# Sequence changes in a minibinder against an AbrB/MazE/SpoVT family protein

The target is a bacterial AbrB/MazE/SpoVT family DNA-binding domain-containing protein.

Target sequence: MKNEFEDDLIIVPVPPLVAVLLNLEKKKGSSLTEGEVLEARDNAVCIALPKGVCDAIAESRGYNDIDPERAWEEWVEIRSSLQAGSDS

Starting binder sequence: QKYKYGKNVFAVGSGVPLEELRKILKEILKAVDEQYKNYEFYEDIKKEAKKELRIILKVFEKLAQ

Structure prediction before any mutation:
Amino acid sequence: MKNEFEDDLIIVPVPPLVAVLLNLEKKKGSSLTEGEVLEARDNAVCIALPKGVCDAIAESRGYNDIDPERAWEEWVEIRSSLQAGSDS
Amino acid sequence: QKYKYGKNVFAVGSGVPLEELRKILKEILKAVDEQYKNYEFYEDIKKEAKKELRIILKVFEKLAQ
């Protein structure tokens, strides 16, 4: 029984999903739809890693990636904060 | 098909030897190349992917000390 991988392993998109979405939106020239965000998430290449490793990676990266389980909600939040000086 | 996300998912345990990790990271980069090679923003995506993979490797190298 493989109980360990879902309890302790976190799915990490490579590159970070937020980076994919920012680039996709920039090239599109308009806001991404929910469907486009979820499709990008579903097509991402991912590595599943222990939580402690994921935390260290996020710290080194300098920001948290979008949670794939809440991809649309978190993307909407990021879009809102772009006017506050987030990178583009 | 279900609520699974991610087209290719590579699982790495905390005890993985660094040599095996390096092979897995190379396979991940190949998968990124296949996924995004026809996209207009491919070079930006590849740059971000390499950056992420290097961070992953450095974290595991630190754990191995």

All structures and binding effects described here are computed predictions rather than laboratory measurements.

## Trial 1: V12→A and Y36→P

In the binder's strand, V12 rests against target I47 and L49 and forms a backbone hydrogen bond with A48. Binder Y36, in the first helix, touches target V20.

The pair is predicted to be neutral, so the starting design remains the parent sequence. A12 keeps the backbone bond, but both positions lose their side-chain contacts, which suggests that this packing is dispensable.

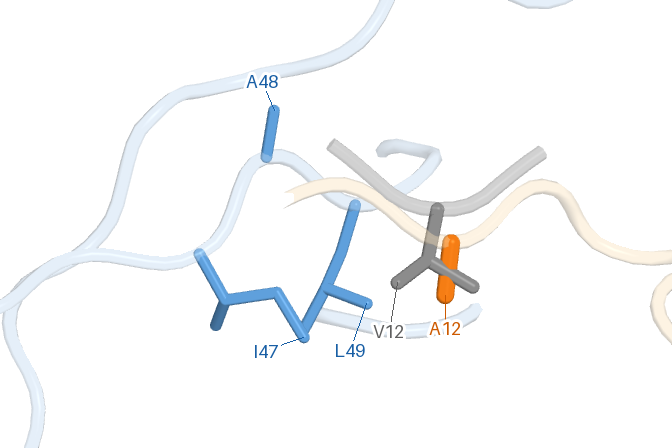
V12→A beside target I47, A48 and L49, with the old side chain in gray, the new one in orange and target residues in blue. Each close-up shows one of several predicted models, with close polar atoms joined by dashes; the text goes by what most predictions agree on, which may be fewer bonds.

## Trial 2: V12→Y and E40→Y

The valine against target I47 and L49 now becomes aromatic, as does binder loop residue E40, which touches target K27.

The predicted effect is neutral, and neither change is kept. Y12 holds target A48 and L49 but leaves I47, which binder F10 picks up, while Y40 still meets target K27. The larger rings seem mostly to redistribute contacts.

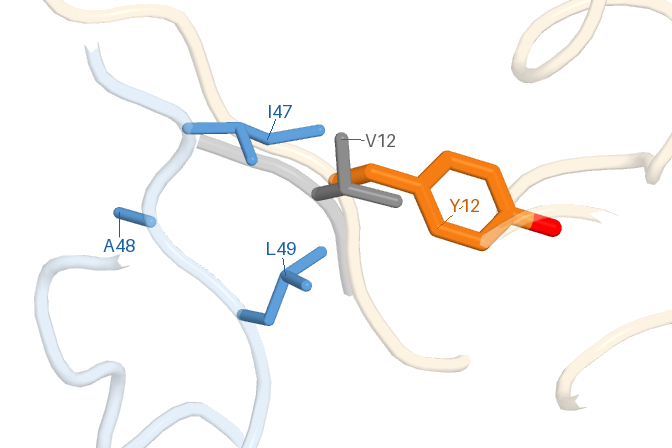
V12→Y with target I47, A48 and L49.

## Trial 3: N8→V

Binder N8 pairs its strand backbone with target C46. Valine here is predicted to be neutral and is not adopted.

V8 leans on target I11, and the backbone bonding to C46 moves from binder positions 8 and 10 to 7 and 9. The strand apparently trades one pairing for a comparable one.

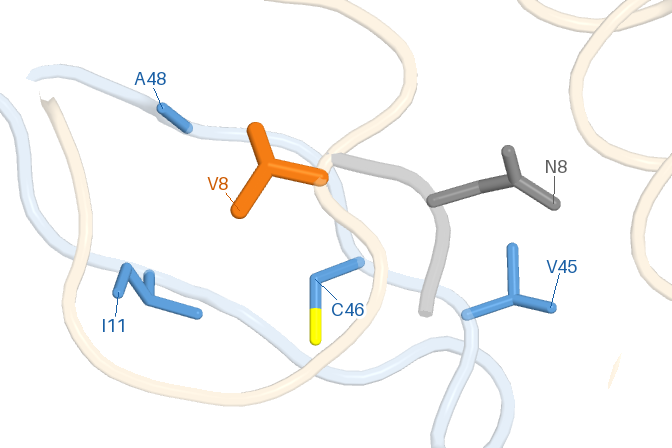
N8→V with target I11, V45, C46 and A48.

## Trial 4: V9→Y and V59→F

Binder strand residue V9 touches target C46, while V59, in the second helix, sits against target V53, A56 and I57. Together, the changes are predicted to be deleterious, and the parent sequence stands.

Y9 still touches target C46, but F59 loses I57. A ring may fit poorly against this target helix, although the tyrosine could also be responsible.

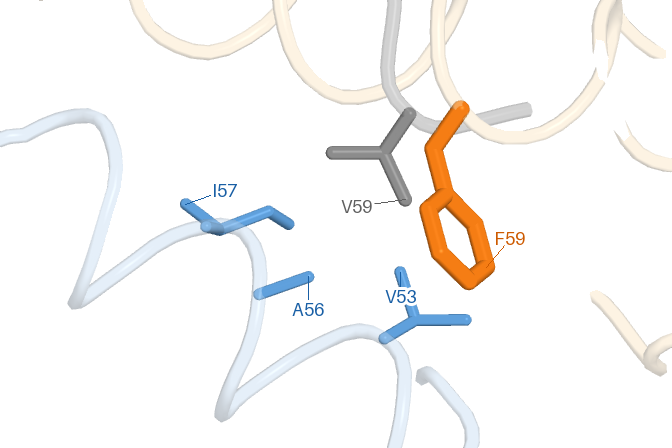
V59→F with target V53, A56 and I57.

## Trial 5: E48→Q

E48, in the binder's second helix, lies against target P15 and A19. Removing its charge is predicted to be neutral, so glutamate stays.

Q48 retains only the contact with target A19. The glutamate has no salt bridge to the target, which may explain why an amide serves about equally well.

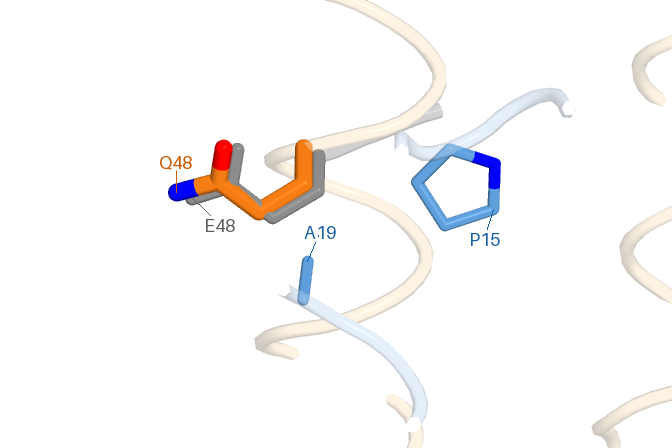
E48→Q with target P15 and A19.

## Trial 6: F60→M

Near the end of the same helix, binder F60 covers target L49 and V53. The prediction for methionine is neutral, leaving the parent sequence unchanged.

M60 reaches target V53 but not L49. A flexible hydrophobic side chain appears to be enough here.

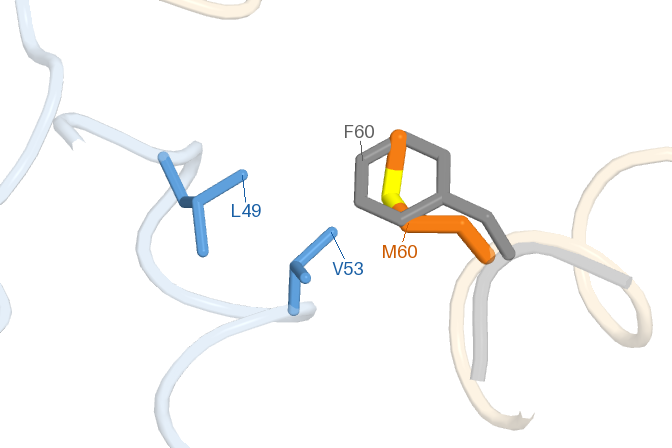
F60→M with target L49 and V53.

## Trial 7: N8→E

This change puts an acid at binder N8, whose contact is a backbone bond to target C46. It is predicted to be beneficial, and E8 enters the parent sequence.

E8 makes the same bond and adds no contact of its own. Nearby, binder Y5 gains a hydrogen bond to the backbone of target I11 and packing against C46, binder F10 meets target V45, and binder G6 loses its bond to target D42. The segment may be better seated, but the same gains appear in trial 1 without benefit, so the contacts do not fully explain the result.

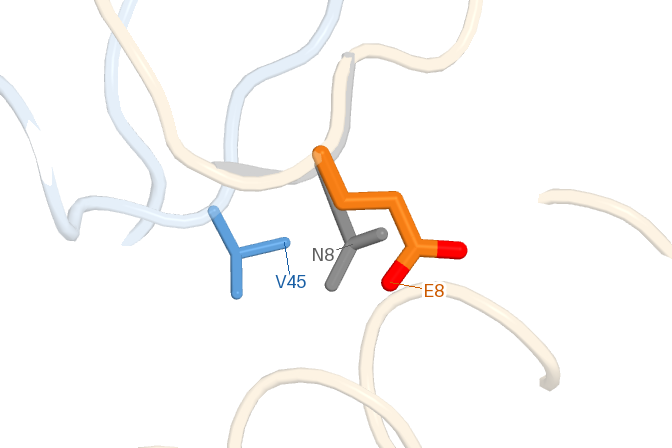
N8→E with target V45.

## Trial 8: F10→I and V59→F

Binder F10 lies on target V45 and bonds to the backbones of C46 and A48. In the new parent sequence, V59 touches target A56 and I57. This combination is predicted to be deleterious and is dropped.

I10 preserves the strand pairing but loses target V45, and F59 exchanges target I57 for V53. Binder Y5 also loses its hydrogen bond to target I11. The echo of trial 4 casts suspicion on F59, though neither trial isolates it.

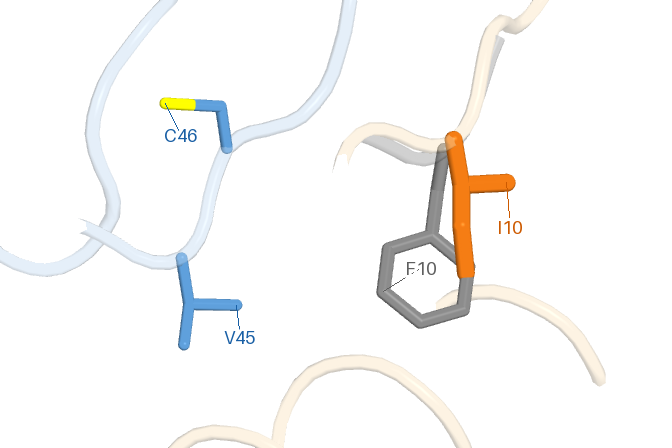
F10→I with target V45 and C46.

## Trial 9: V12→G

Glycine removes the binder side chain that contacts target I47 and L49. The predicted effect is deleterious, so valine is retained.

G12 keeps only the backbone bond to target A48, and the salt bridge from binder K4 to target E69 disappears, along with binder Y5's bond to target I11. Alanine gives up the same local packing in trial 1 without a net penalty, so the likelier cause is that glycine's flexibility loosens the strand.

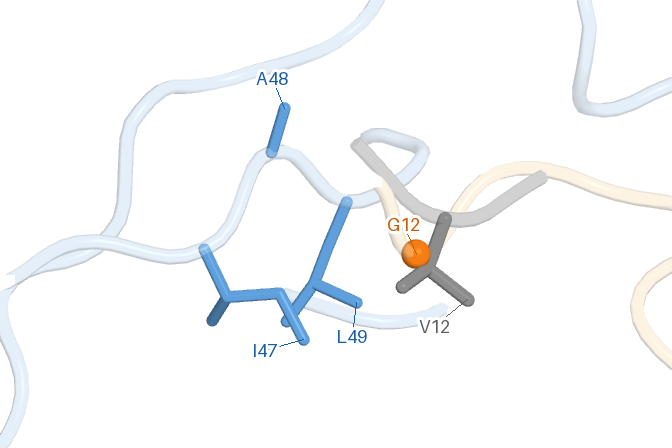
V12→G with target I47, A48 and L49.

## Trial 10: S14→L

S14, in the loop after the binder's strand, only grazes target P50. Leucine is predicted to be neutral and is not carried forward.

L14 makes fuller contact with target P50, but this peripheral patch may be too exposed to contribute much.

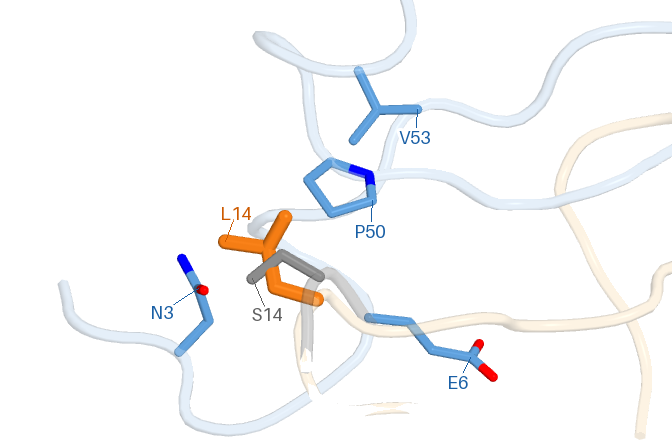
S14→L with target N3, E6, P50 and V53.

## Trial 11: I56→F

From the second helix, binder I56 contacts both I47 in a target strand and I57 in a target helix. Phenylalanine is predicted to be deleterious, and the parent sequence keeps isoleucine.

F56 holds both contacts and adds target L49, so lost packing does not explain the outcome. The rigid ring may crowd a space better suited to isoleucine.

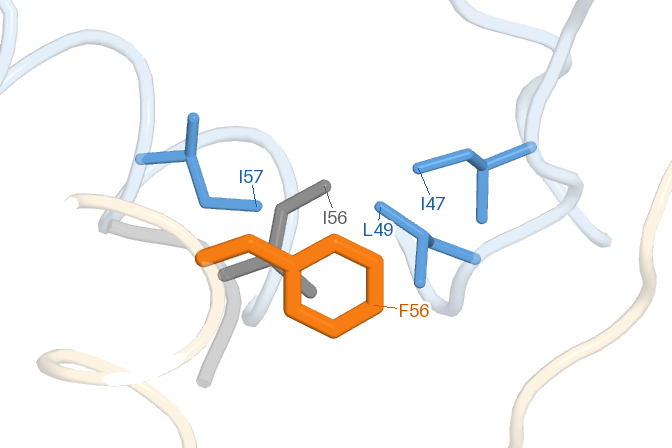
I56→F with target I47, L49 and I57.

## Trial 12: K7→T

Binder loop residue K7 bonds through its backbone to target D42 and A44 and touches N43. Threonine comes out neutral in the prediction, so lysine stays.

T7 preserves all of this and also reaches target V45. The position probably works mainly through its backbone, with little need for a positive charge.

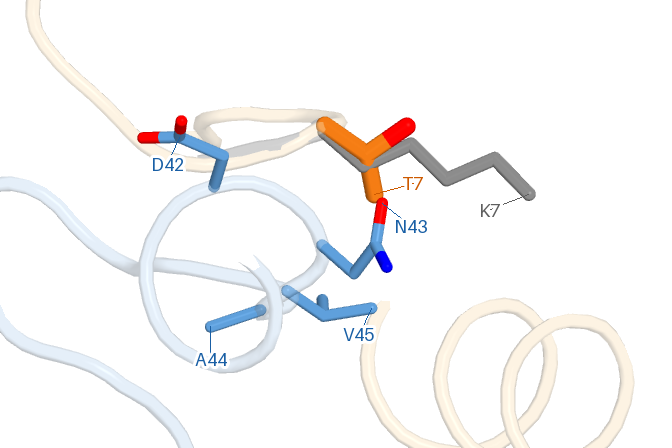
K7→T with target D42, N43, A44 and V45.

## Trial 13: E8→K and E48→L

Both changes replace binder glutamates: E8, paired with target C46, and E48, against target P15 and A19. Their joint effect is predicted to be neutral, and neither is kept.

K8 maintains the backbone bond, while L48 keeps target P15 and loses A19. Unless the changes offset each other, negative charge alone is unlikely to explain the advantage of E8.

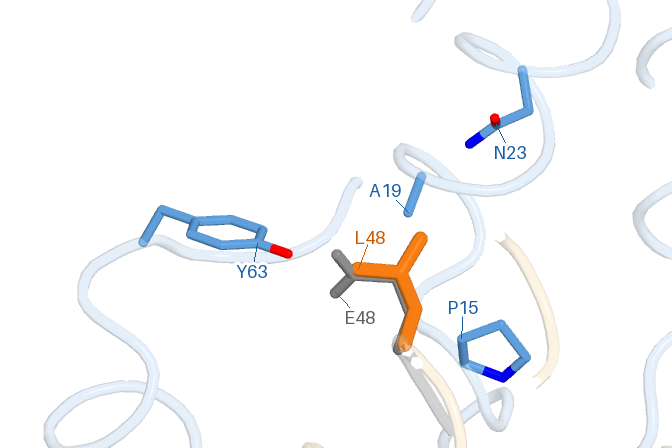
E48→L with target P15, A19, N23 and Y63.

## Trial 14: K7→Q and E8→K

These adjacent binder residues make backbone bonds to target D42, A44 and C46, with K7 also touching target N43. Changing both is predicted to be deleterious, so the parent sequence is unaltered.

Q7 and K8 retain those contacts, but binder Y5 and V9 lose their packing on target C46. The cost may lie in a shift of these neighbors, and it cannot be assigned to either change alone.

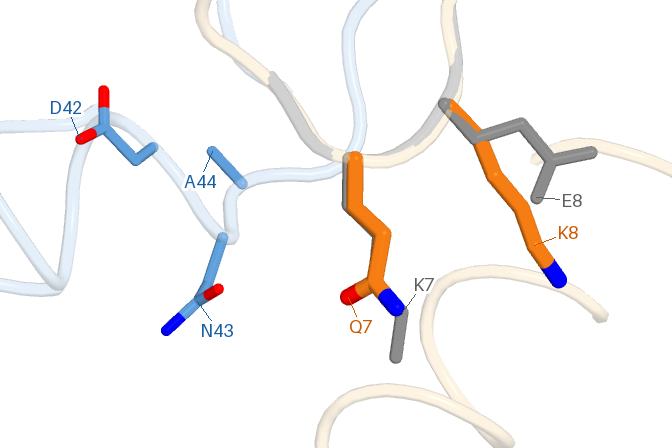
K7→Q and E8→K with target D42, N43 and A44.

## Trial 15: E8→N and S14→A

Binder E8, bonded to target C46, reverts to asparagine, and S14, at the fringe of target P50, loses its hydroxyl. The prediction is deleterious, and both changes are discarded.

Direct contacts at both positions stay the same. However, binder Y5 loses its bond to target I11 and its packing on C46, and binder V9 leaves target I11. This plausibly reflects undoing trial 7, though A14 may contribute.

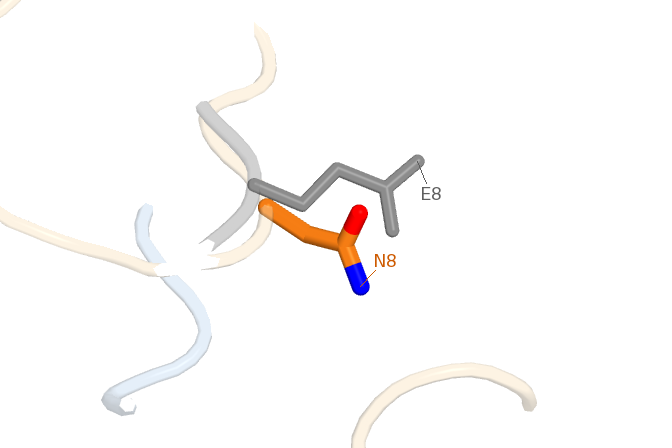
E8→N, with no target residue near enough to be drawn.

## Trial 16: K7→Y and I55→Y

Binder K7 runs alongside target D42, N43 and A44, while I55, in the second helix, nestles against target I57, S60 and R61. The two tyrosines are predicted to be deleterious and are not adopted.

Y7 reproduces the lysine's contacts, whereas Y55 keeps target S60 and R61 but loses I57. That loss is a plausible cause, as with F59, but an effect of Y7 cannot be excluded.

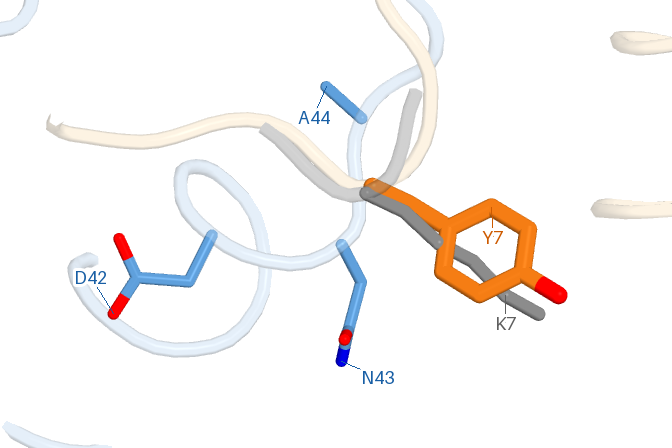
K7→Y with target D42, N43 and A44.

## Trial 17: D44→E and V59→I

Each change adds one carbon to a side chain in the binder's second helix. D44 scarcely reaches target N23, and V59 contacts target A56 and I57. The pair is predicted to be beneficial, and both changes join the parent sequence.

E44 now rests against target N23, while I59 keeps both of valine's partners. Longer reach at 44, a snugger aliphatic fit at 59, or both could account for the gain.

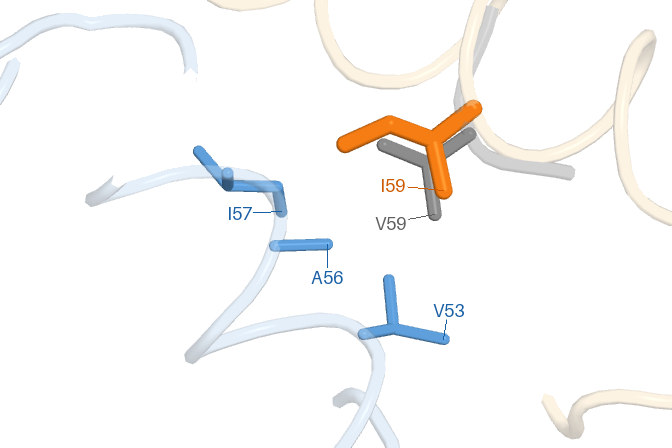
V59→I with target V53, A56 and I57.

## The final design and what the target favors

The best design carries N8→E, D44→E and V59→I. It is predicted to be far better than the starting binder, and its interface is modelled with confidence.

Final binder sequence: QKYKYGKEVFAVGSGVPLEELRKILKEILKAVDEQYKNYEFYEEIKKEAKKELRIILKIFEKLAQ

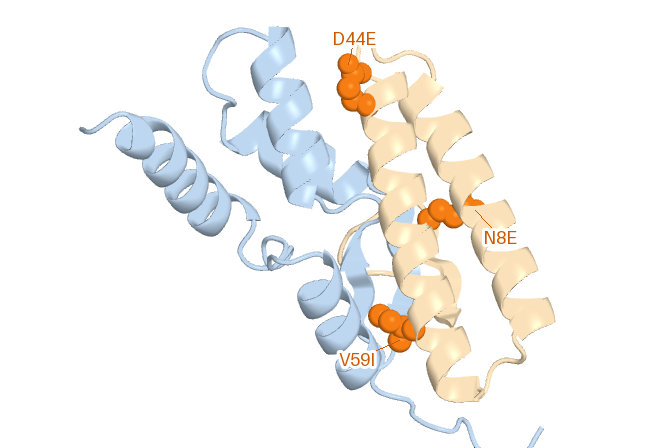
The whole final complex, with the target in pale blue, the binder in pale orange and the side chains that differ from the start as orange spheres.

The predictions favor a binder whose loop and strand, through positions 7, 8, 10 and 12, pair with the target backbone at D42, A44, C46 and A48. Side chains here have some freedom, but glutamate is preferred to asparagine at 8, and glycine is disfavored at 12. Just before this segment, binder Y5 lies against target I11, R41 and P68, and binder K4 forms a salt bridge with target E69.

The helices supply a largely hydrophobic face. Binder I28, A31, V32 and L53 cover target V14, V45 and I47, while binder F41, I45 and A49 cover target P15 and the helix from V20 to K27. Binder E52 forms a salt bridge with target R61. These positions are never varied, so their roles rest on the modelled structure alone.

Around target I57, the predictions favor branched aliphatic side chains, with isoleucine at binder positions 55, 56 and 59, the last gained together with glutamate at 44 facing target N23. Aromatic rings at 55, 56 and 59 are best avoided, on direct evidence at 56 and from paired changes at the other two. Binder positions 14, 48 and 60 are more forgiving, and an extra hydrophobic contact does not by itself improve predicted binding.